The target was a SprT-like domain-containing protein from Terriglobia, and the binder was a nanobody (VHH). The site comprised the target's N-terminal loop, the strand following it and a neighbouring, largely hydrophobic helical surface.

Target sequence: MPDLRGAAVRVESAAGLRDRRGPVHAGAFLRERRIALDCTRAEFPRILVHEVAHFAWLRLGNAARRSYENVVSAELRRGTRGELGWSAEWRKIALAEGDEVRRTRRWREYCCESFCDTAAWMYSGLRQHEEFTLGTRGRRARREWFERNVGERALSI

Starting nanobody: QVQLVETGGGLVQPGGSLRLSCTASGFTFSSYTMHWVRQAPGKGLEWLSGIFYNGILLFYADSVKGRFTISRDNAKNTLYLQMNSLQPDDTAVYFCAKLRNRGYGIDMDYWGQGTQVTVSS

Folding the sequences together gives this model.
Amino acid sequence: MPDLRGAAVRVESAAGLRDRRGPVHAGAFLRERRIALDCTRAEFPRILVHEVAHFAWLRLGNAARRSYENVVSAELRRGTRGELGWSAEWRKIALAEGDEVRRTRRWREYCCESFCDTAAWMYSGLRQHEEFTLGTRGRRARREWFERNVGERALSI
Amino acid sequence: QVQLVETGGGLVQPGGSLRLSCTASGFTFSSYTMHWVRQAPGKGLEWLSGIFYNGILLFYADSVKGRFTISRDNAKNTLYLQMNSLQPDDTAVYFCAKLRNRGYGIDMDYWGQGTQVTVSS
């Protein structure tokens, strides 16, 4: 995992964590600088990195965010199936025609979750997970983006 | 040789406060996530709190969030636990630890001898 930089973030256990879609494993509360986790010990490394990545996504500059969006845009144009986590996968399935071009809320949320799930795949130490469904070509392109744009540098959160 | 030495325990009334310190030596303290755990009489180890190597992530168990505050001073190789609103259930031996397991199970790699905290009226 790259070194993290910024103000402290509290990570607290919680029970019965929910959003408007029902039970969830975690939430990131960016202005409070807090992460709430309701997940198993086996899922902890992946879920933690995913939530930390929300803070990192917010701190990226517009150029970096747009370059990541270009990676996933190219995947969509090629008809690439799969994702590196359920959060990105269901949002990808929910995209409608015109979402990418208009950069709708659905598109922006998908890109953010794709970044967060990809960071979890890159940095949680897990090599295999049932939610890792993206093929080798997509994984290589995303790894190259992270190596170029995150690499060994400190990641602001 | 890794050594962890806890201090700051004692007897306190319910509602009181204590600050524990843990002085580390024999390893690069600033490179490791550090933890506080406790053991109440006749019970197993309970993980309480953890703090990333540079202090940027602070972890709390549900039982202590809002009452306990973990911190560290890497220049002094010292880990701290500020404990407020103490109750009789907080009576235990408190240890700082450098845990082997990356998960939430406690596989002790290194720990100190502990410091006794007693909360009694």

Numbering is sequential along each chain and follows no antibody scheme. All structures and effects on binding were computed, not measured.

Initially, binder I56, L58 and Y60 formed backbone hydrogen bonds along the target strand at V9, V11 and S13. Binder Y53 and N54 engaged the N-terminal loop, while L57, F59 and Y104 reached the helical surface. Each mutant was built on and compared with the current lead, at first the starting nanobody.

## Mutant 1: L57Y

The CDR2 swap L57Y was predicted to destabilize the complex strongly. Leucine had nestled against target L4, V9 and V52, whereas the mutant could not be placed reliably. Tyrosine was probably too large or polar for this hydrophobic patch.

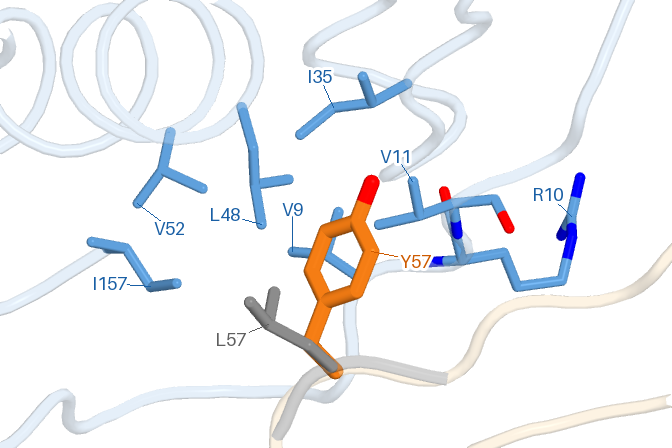
L57Y overlaid on the earlier pose, with the old side chain gray, the new one orange and target residues, including V9 and V52, blue. Only one of the repeated predictions is pictured each time, with dashes for its possible hydrogen bonds; the description keeps to bonds found in a majority of the models.

## Mutant 2: I56Y

Strong destabilization was predicted for I56Y. Isoleucine had contacted target L4, R5, G6 and I157 while its backbone paired with V9. No dependable pose emerged with tyrosine, suggesting that the ring fitted poorly beside the loop.

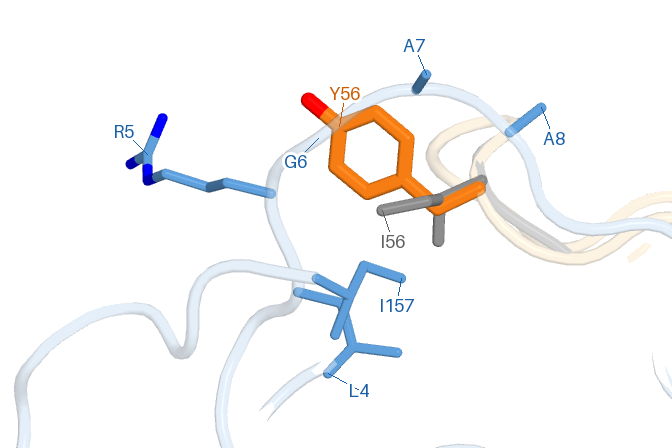
I56Y beside target L4, R5, G6 and I157.

## Mutant 3: R102K

R102K, in CDR3, was predicted to stabilize the complex, and this mutant became the current lead. Neither arginine nor lysine touched the target consistently, but binder Y104 gained packing against target M1, so the benefit may have been indirect.

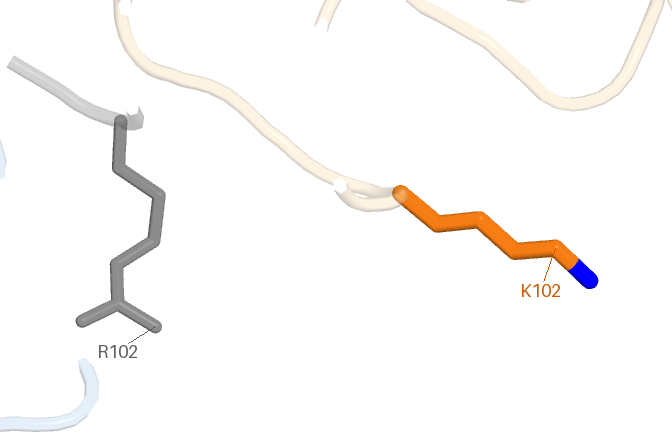
R102K, with the old binder overlaid on the new pose and no target residue close enough to draw.

## Mutant 4: Y104L

The CDR3 swap Y104L left predicted stability about the same and was not kept. Tyrosine had lain against target M1, P45, L48 and V49 and hydrogen-bonded to the S124 backbone. Leucine only grazed M1 and L48, suggesting that the ring's additional contacts contributed little.

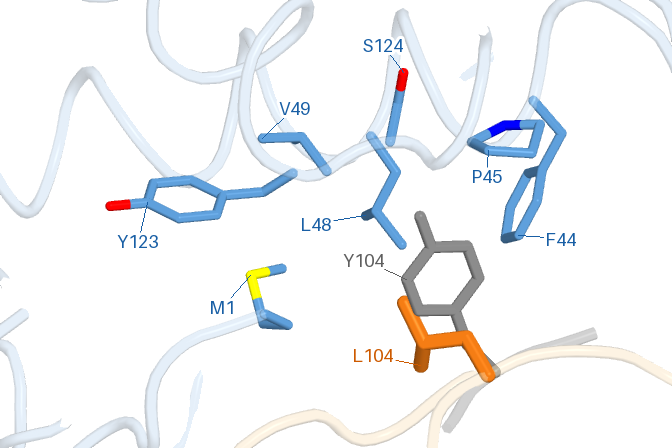
Y104L among target M1, P45, L48, V49 and S124.

## Mutant 5: N54S and I56G

Together, N54S and I56G were predicted to destabilize the complex severely. N54 had hydrogen-bonded to the target L4 backbone, and I56 had covered the adjoining loop. The mutant's placement was uncertain. Shorter side chains and glycine's flexibility may have loosened CDR2, but neither swap was isolated.

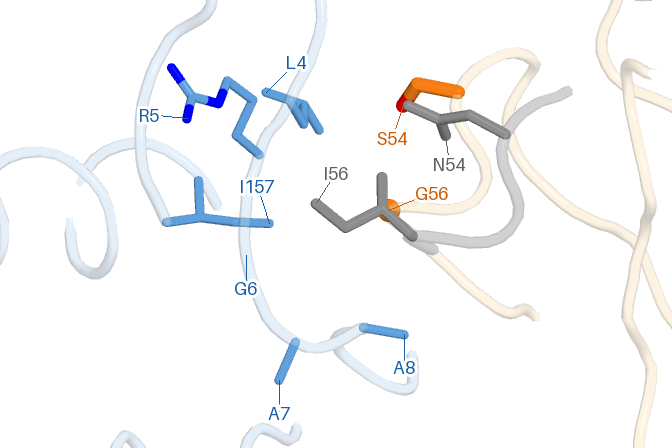
I56G and N54S near target L4, R5 and G6.

## Mutant 6: L99G

Stabilization was predicted for L99G, which joined R102K in the current lead. This CDR3 position made no persistent target contact before or after, yet binder K102 gained a salt bridge to target D3. Glycine perhaps allowed the loop to settle differently.

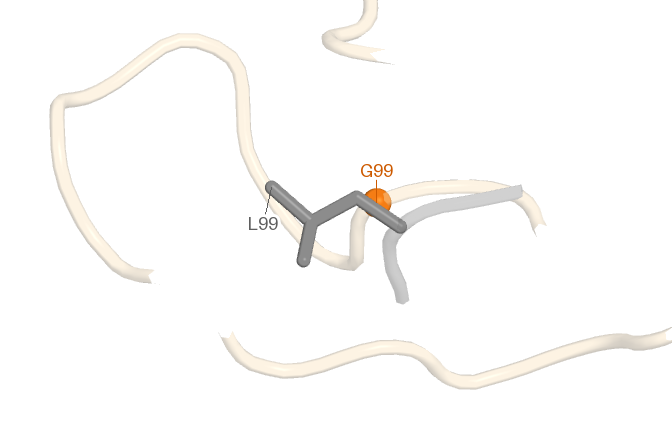
L99G, with no target residue near enough to show.

## Mutant 7: I56Y

On the updated lead, I56Y was again predicted to destabilize the complex strongly. Tyrosine kept the contacts with target L4, R5, G6 and V9 but lost I157. Binder Y60 and D62 also lost their hydrogen bonds to target S13, as though the bulkier residue had disturbed the far end of the strand pairing.

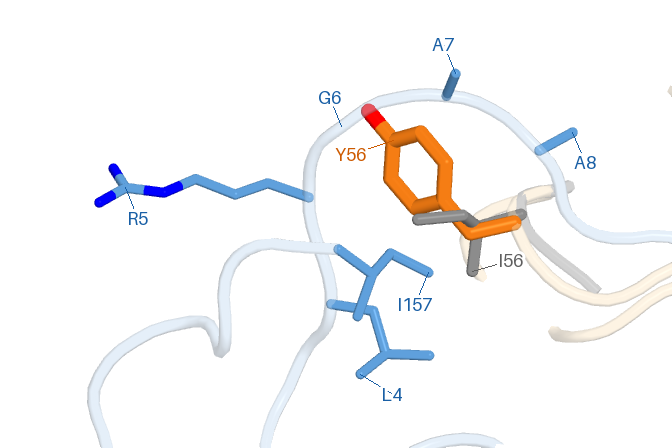
I56Y with target L4 through A8 and I157.

## Mutant 8: N54T and L58W

Combining N54T with L58W caused a large predicted destabilization. N54 had bonded to the target L4 backbone, while L58 had rested on target A8 and paired with V9 and V11. Without a trustworthy mutant pose, the contacts could not explain the result or implicate either swap.

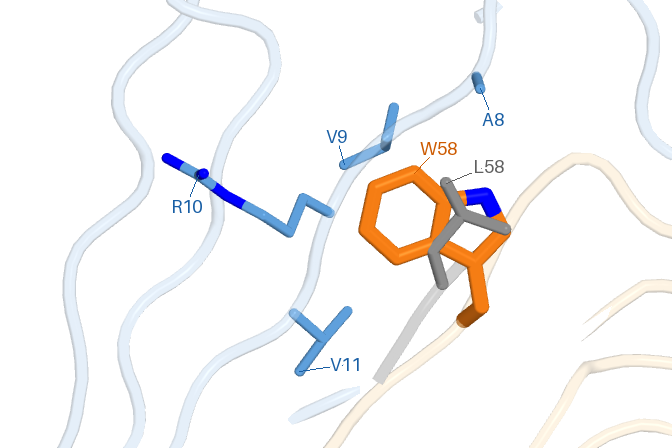
L58W alongside target A8, V9, R10 and V11.

## Mutant 9: Y104W

Y104W was predicted to be roughly neutral and was set aside. Tryptophan retained tyrosine's contacts with target M1, L48 and V49 and added L4 and V52, while binder D62 traded its hydrogen bond to target S13 for packing. Broader hydrophobic coverage brought no evident advantage.

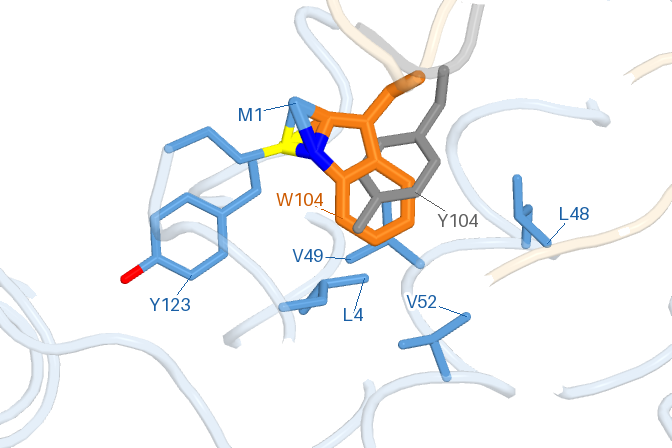
Y104W among target M1, L4, L48, V49 and V52.

## Mutant 10: Y53L

The CDR2 swap Y53L was predicted to destabilize the complex greatly. Tyrosine had hydrogen-bonded to target D3, whereas leucine, lacking a side-chain donor, found no lasting contact. Binder I56 also lost target R5, and the bonds from binder Y60 and D62 to target S13 disappeared.

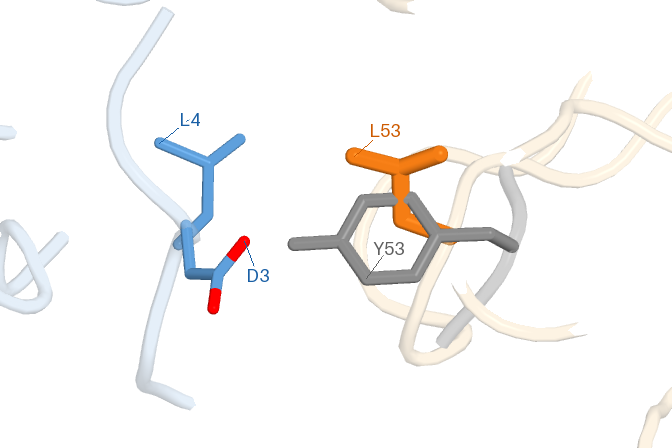
Y53L beside target D3 and L4.

## Mutant 11: Y53K

With Y53K, the prediction was a destabilized complex. Lysine replaced the hydrogen bond to target D3 with a salt bridge, but binder K102 lost its own bridge there. The two lysines may have competed for one carboxylate.

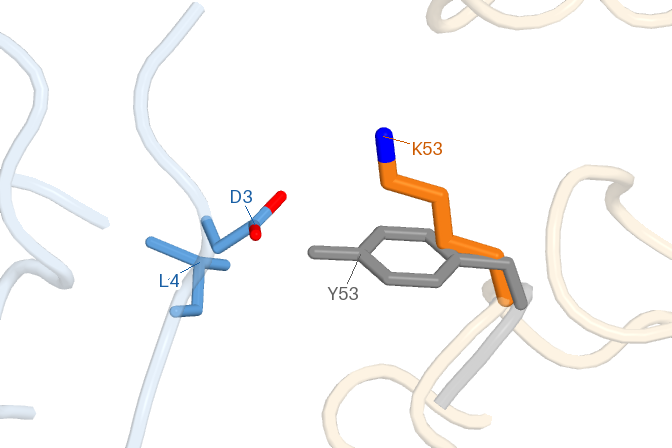
Y53K near target D3 and L4.

## Mutant 12: Y53F

Y53F was predicted to destabilize the complex. Without the hydroxyl, the ring merely brushed target D3, and the salt bridge from binder K102 was lost. Both parts of tyrosine therefore seemed useful, since phenylalanine fell short but cost less than leucine.

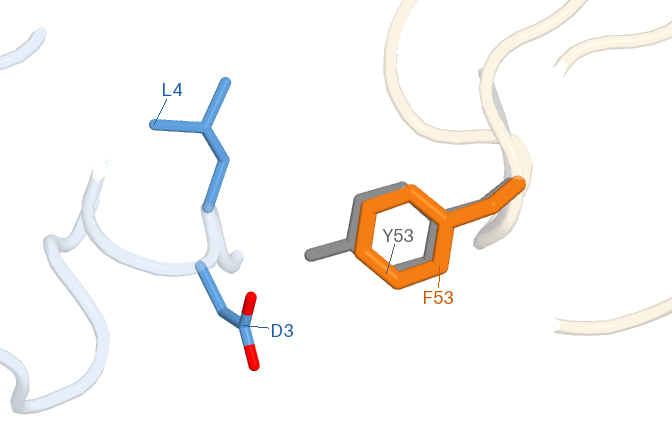
Y53F with target D3 and L4.

## Mutant 13: I56A

For I56A, modelling indicated destabilization. Alanine preserved the backbone bond to target V9 and contact with L4 but no longer reached R5, G6 or I157. Binder K102 lost its salt bridge, although Y104 gained a bond to the target S124 backbone. Alanine appeared too small to fill the space.

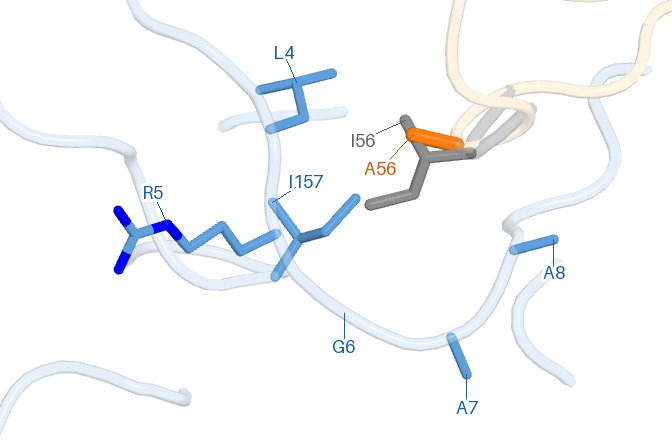
I56A beside target L4, R5, G6 and I157.

## Mutant 14: N101G and Y104L

The CDR3 pair N101G and Y104L was predicted to stabilize the complex, and both swaps entered the current lead. Position 101 had no consistent target contact in either form. Leucine at 104 kept target M1 and L48 and exchanged V49 for P45, while binder D62 lost its bond to target S13. Y104L had been neutral on an earlier lead, so glycine may have helped seat the leucine, but N101G was never tested alone.

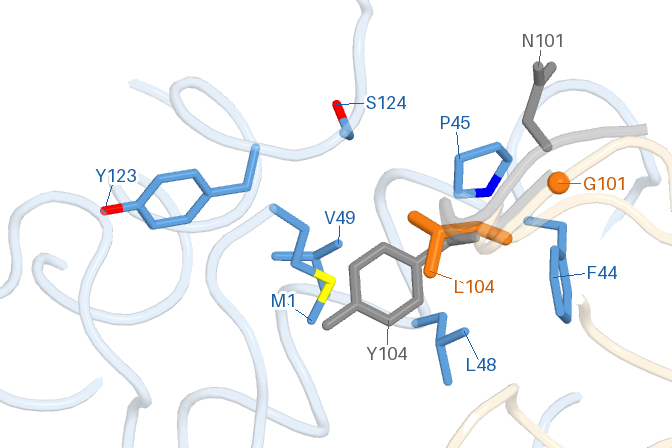
Y104L and N101G with target M1, P45, L48 and V49.

## Mutant 15: F59W and L104F

F59W with L104F was predicted to destabilize the complex markedly. Tryptophan at 59 kept target V11 but lost F44 and L48, while phenylalanine at 104 gained target L4 and V49 and lost P45. Binder F52 and Y53 added contacts with the N-terminal loop, but L57 lost target L4, L58 lost target A8, and Y60 lost its bond to target S13. The larger rings may have shifted the interface, though their effects could not be separated.

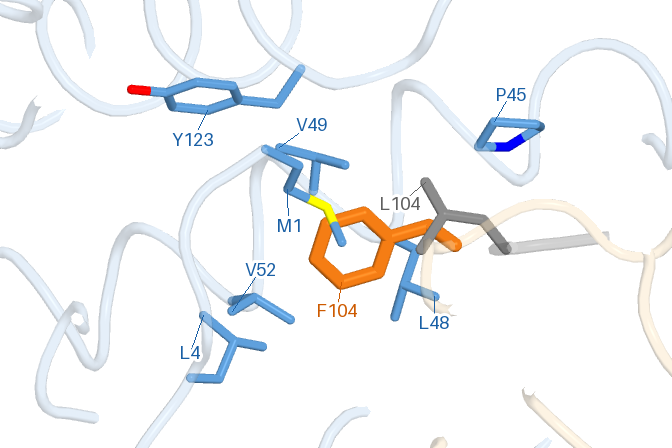
L104F among target M1, L4, P45, L48 and V49.

## Mutant 16: L57F and L58I

Pairing L57F and L58I gave a severe predicted destabilization. L57 had contacted target L4 and V52, and L58 had lain over target A8 and R10 within the strand pairing. The mutant had no well-defined binding mode. Crowding at 57 would agree with L57Y, but L58I could also have contributed.

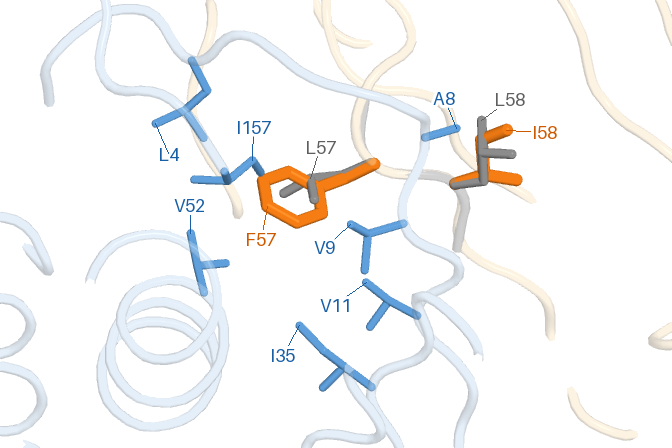
L57F and L58I near target L4, A8, V9 and V52.

## Mutant 17: N54L

N54L was predicted to destabilize the complex sharply. Leucine rested against target D3 and L4 but could not reproduce asparagine's hydrogen bond to the L4 backbone. Binder I56 lost target G6, Y60 its bond to target S13, and I106 its contact with target R41. The amide probably helped align the wider interface.

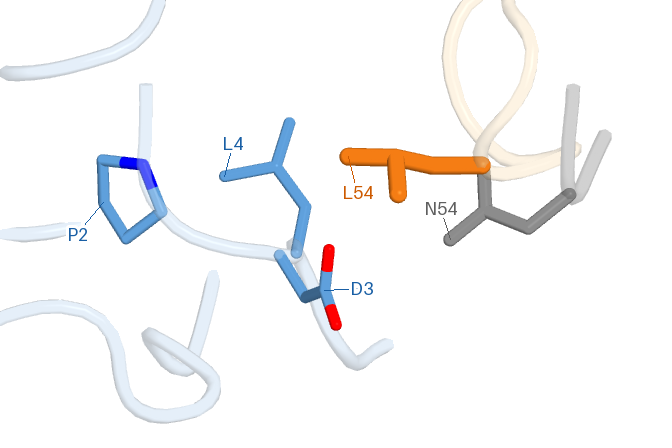
N54L beside target P2, D3 and L4.

## Final design and target preferences

Mutant 14 was the best design overall. It carried L99G, N101G, R102K and Y104L, all in CDR3, and was predicted to form a much more stable complex than the starting nanobody.

Final nanobody: QVQLVETGGGLVQPGGSLRLSCTASGFTFSSYTMHWVRQAPGKGLEWLSGIFYNGILLFYADSVKGRFTISRDNAKNTLYLQMNSLQPDDTAVYFCAKGRGKGLGIDMDYWGQGTQVTVSS

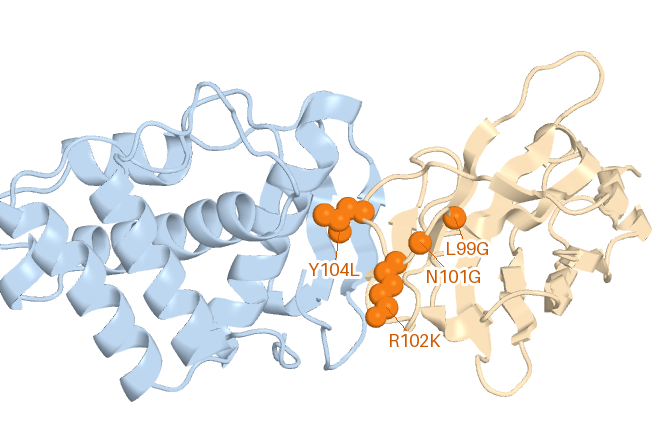
The final complex, with the target pale blue, the binder pale orange and side chains that differ from the start shown as orange spheres.

The predictions favored a binder whose backbone paired with the target strand through I56, L58 and Y60, with framework K65 engaging target E12 and S13. At the N-terminal loop, they favored hydrogen-bond donors: tyrosine at 53 for target D3 and asparagine at 54 for the target L4 backbone. The adjoining hydrophobic surface was best served by isoleucine at 56, leucine at 57 and 58, and phenylalanine at 59, although the last two positions were changed only in double mutants.

CDR3 was more accommodating. Its preferred form combined glycines at 99 and 101 with a hydrophobic residue at 104, I106 against target R41, and salt bridges from K102 and D107 to target D3 and R41, respectively. The predictions argued against larger aromatic residues at binder positions 56 to 59, shrinking I56, or replacing Y53 or N54, even when the replacement made new contacts.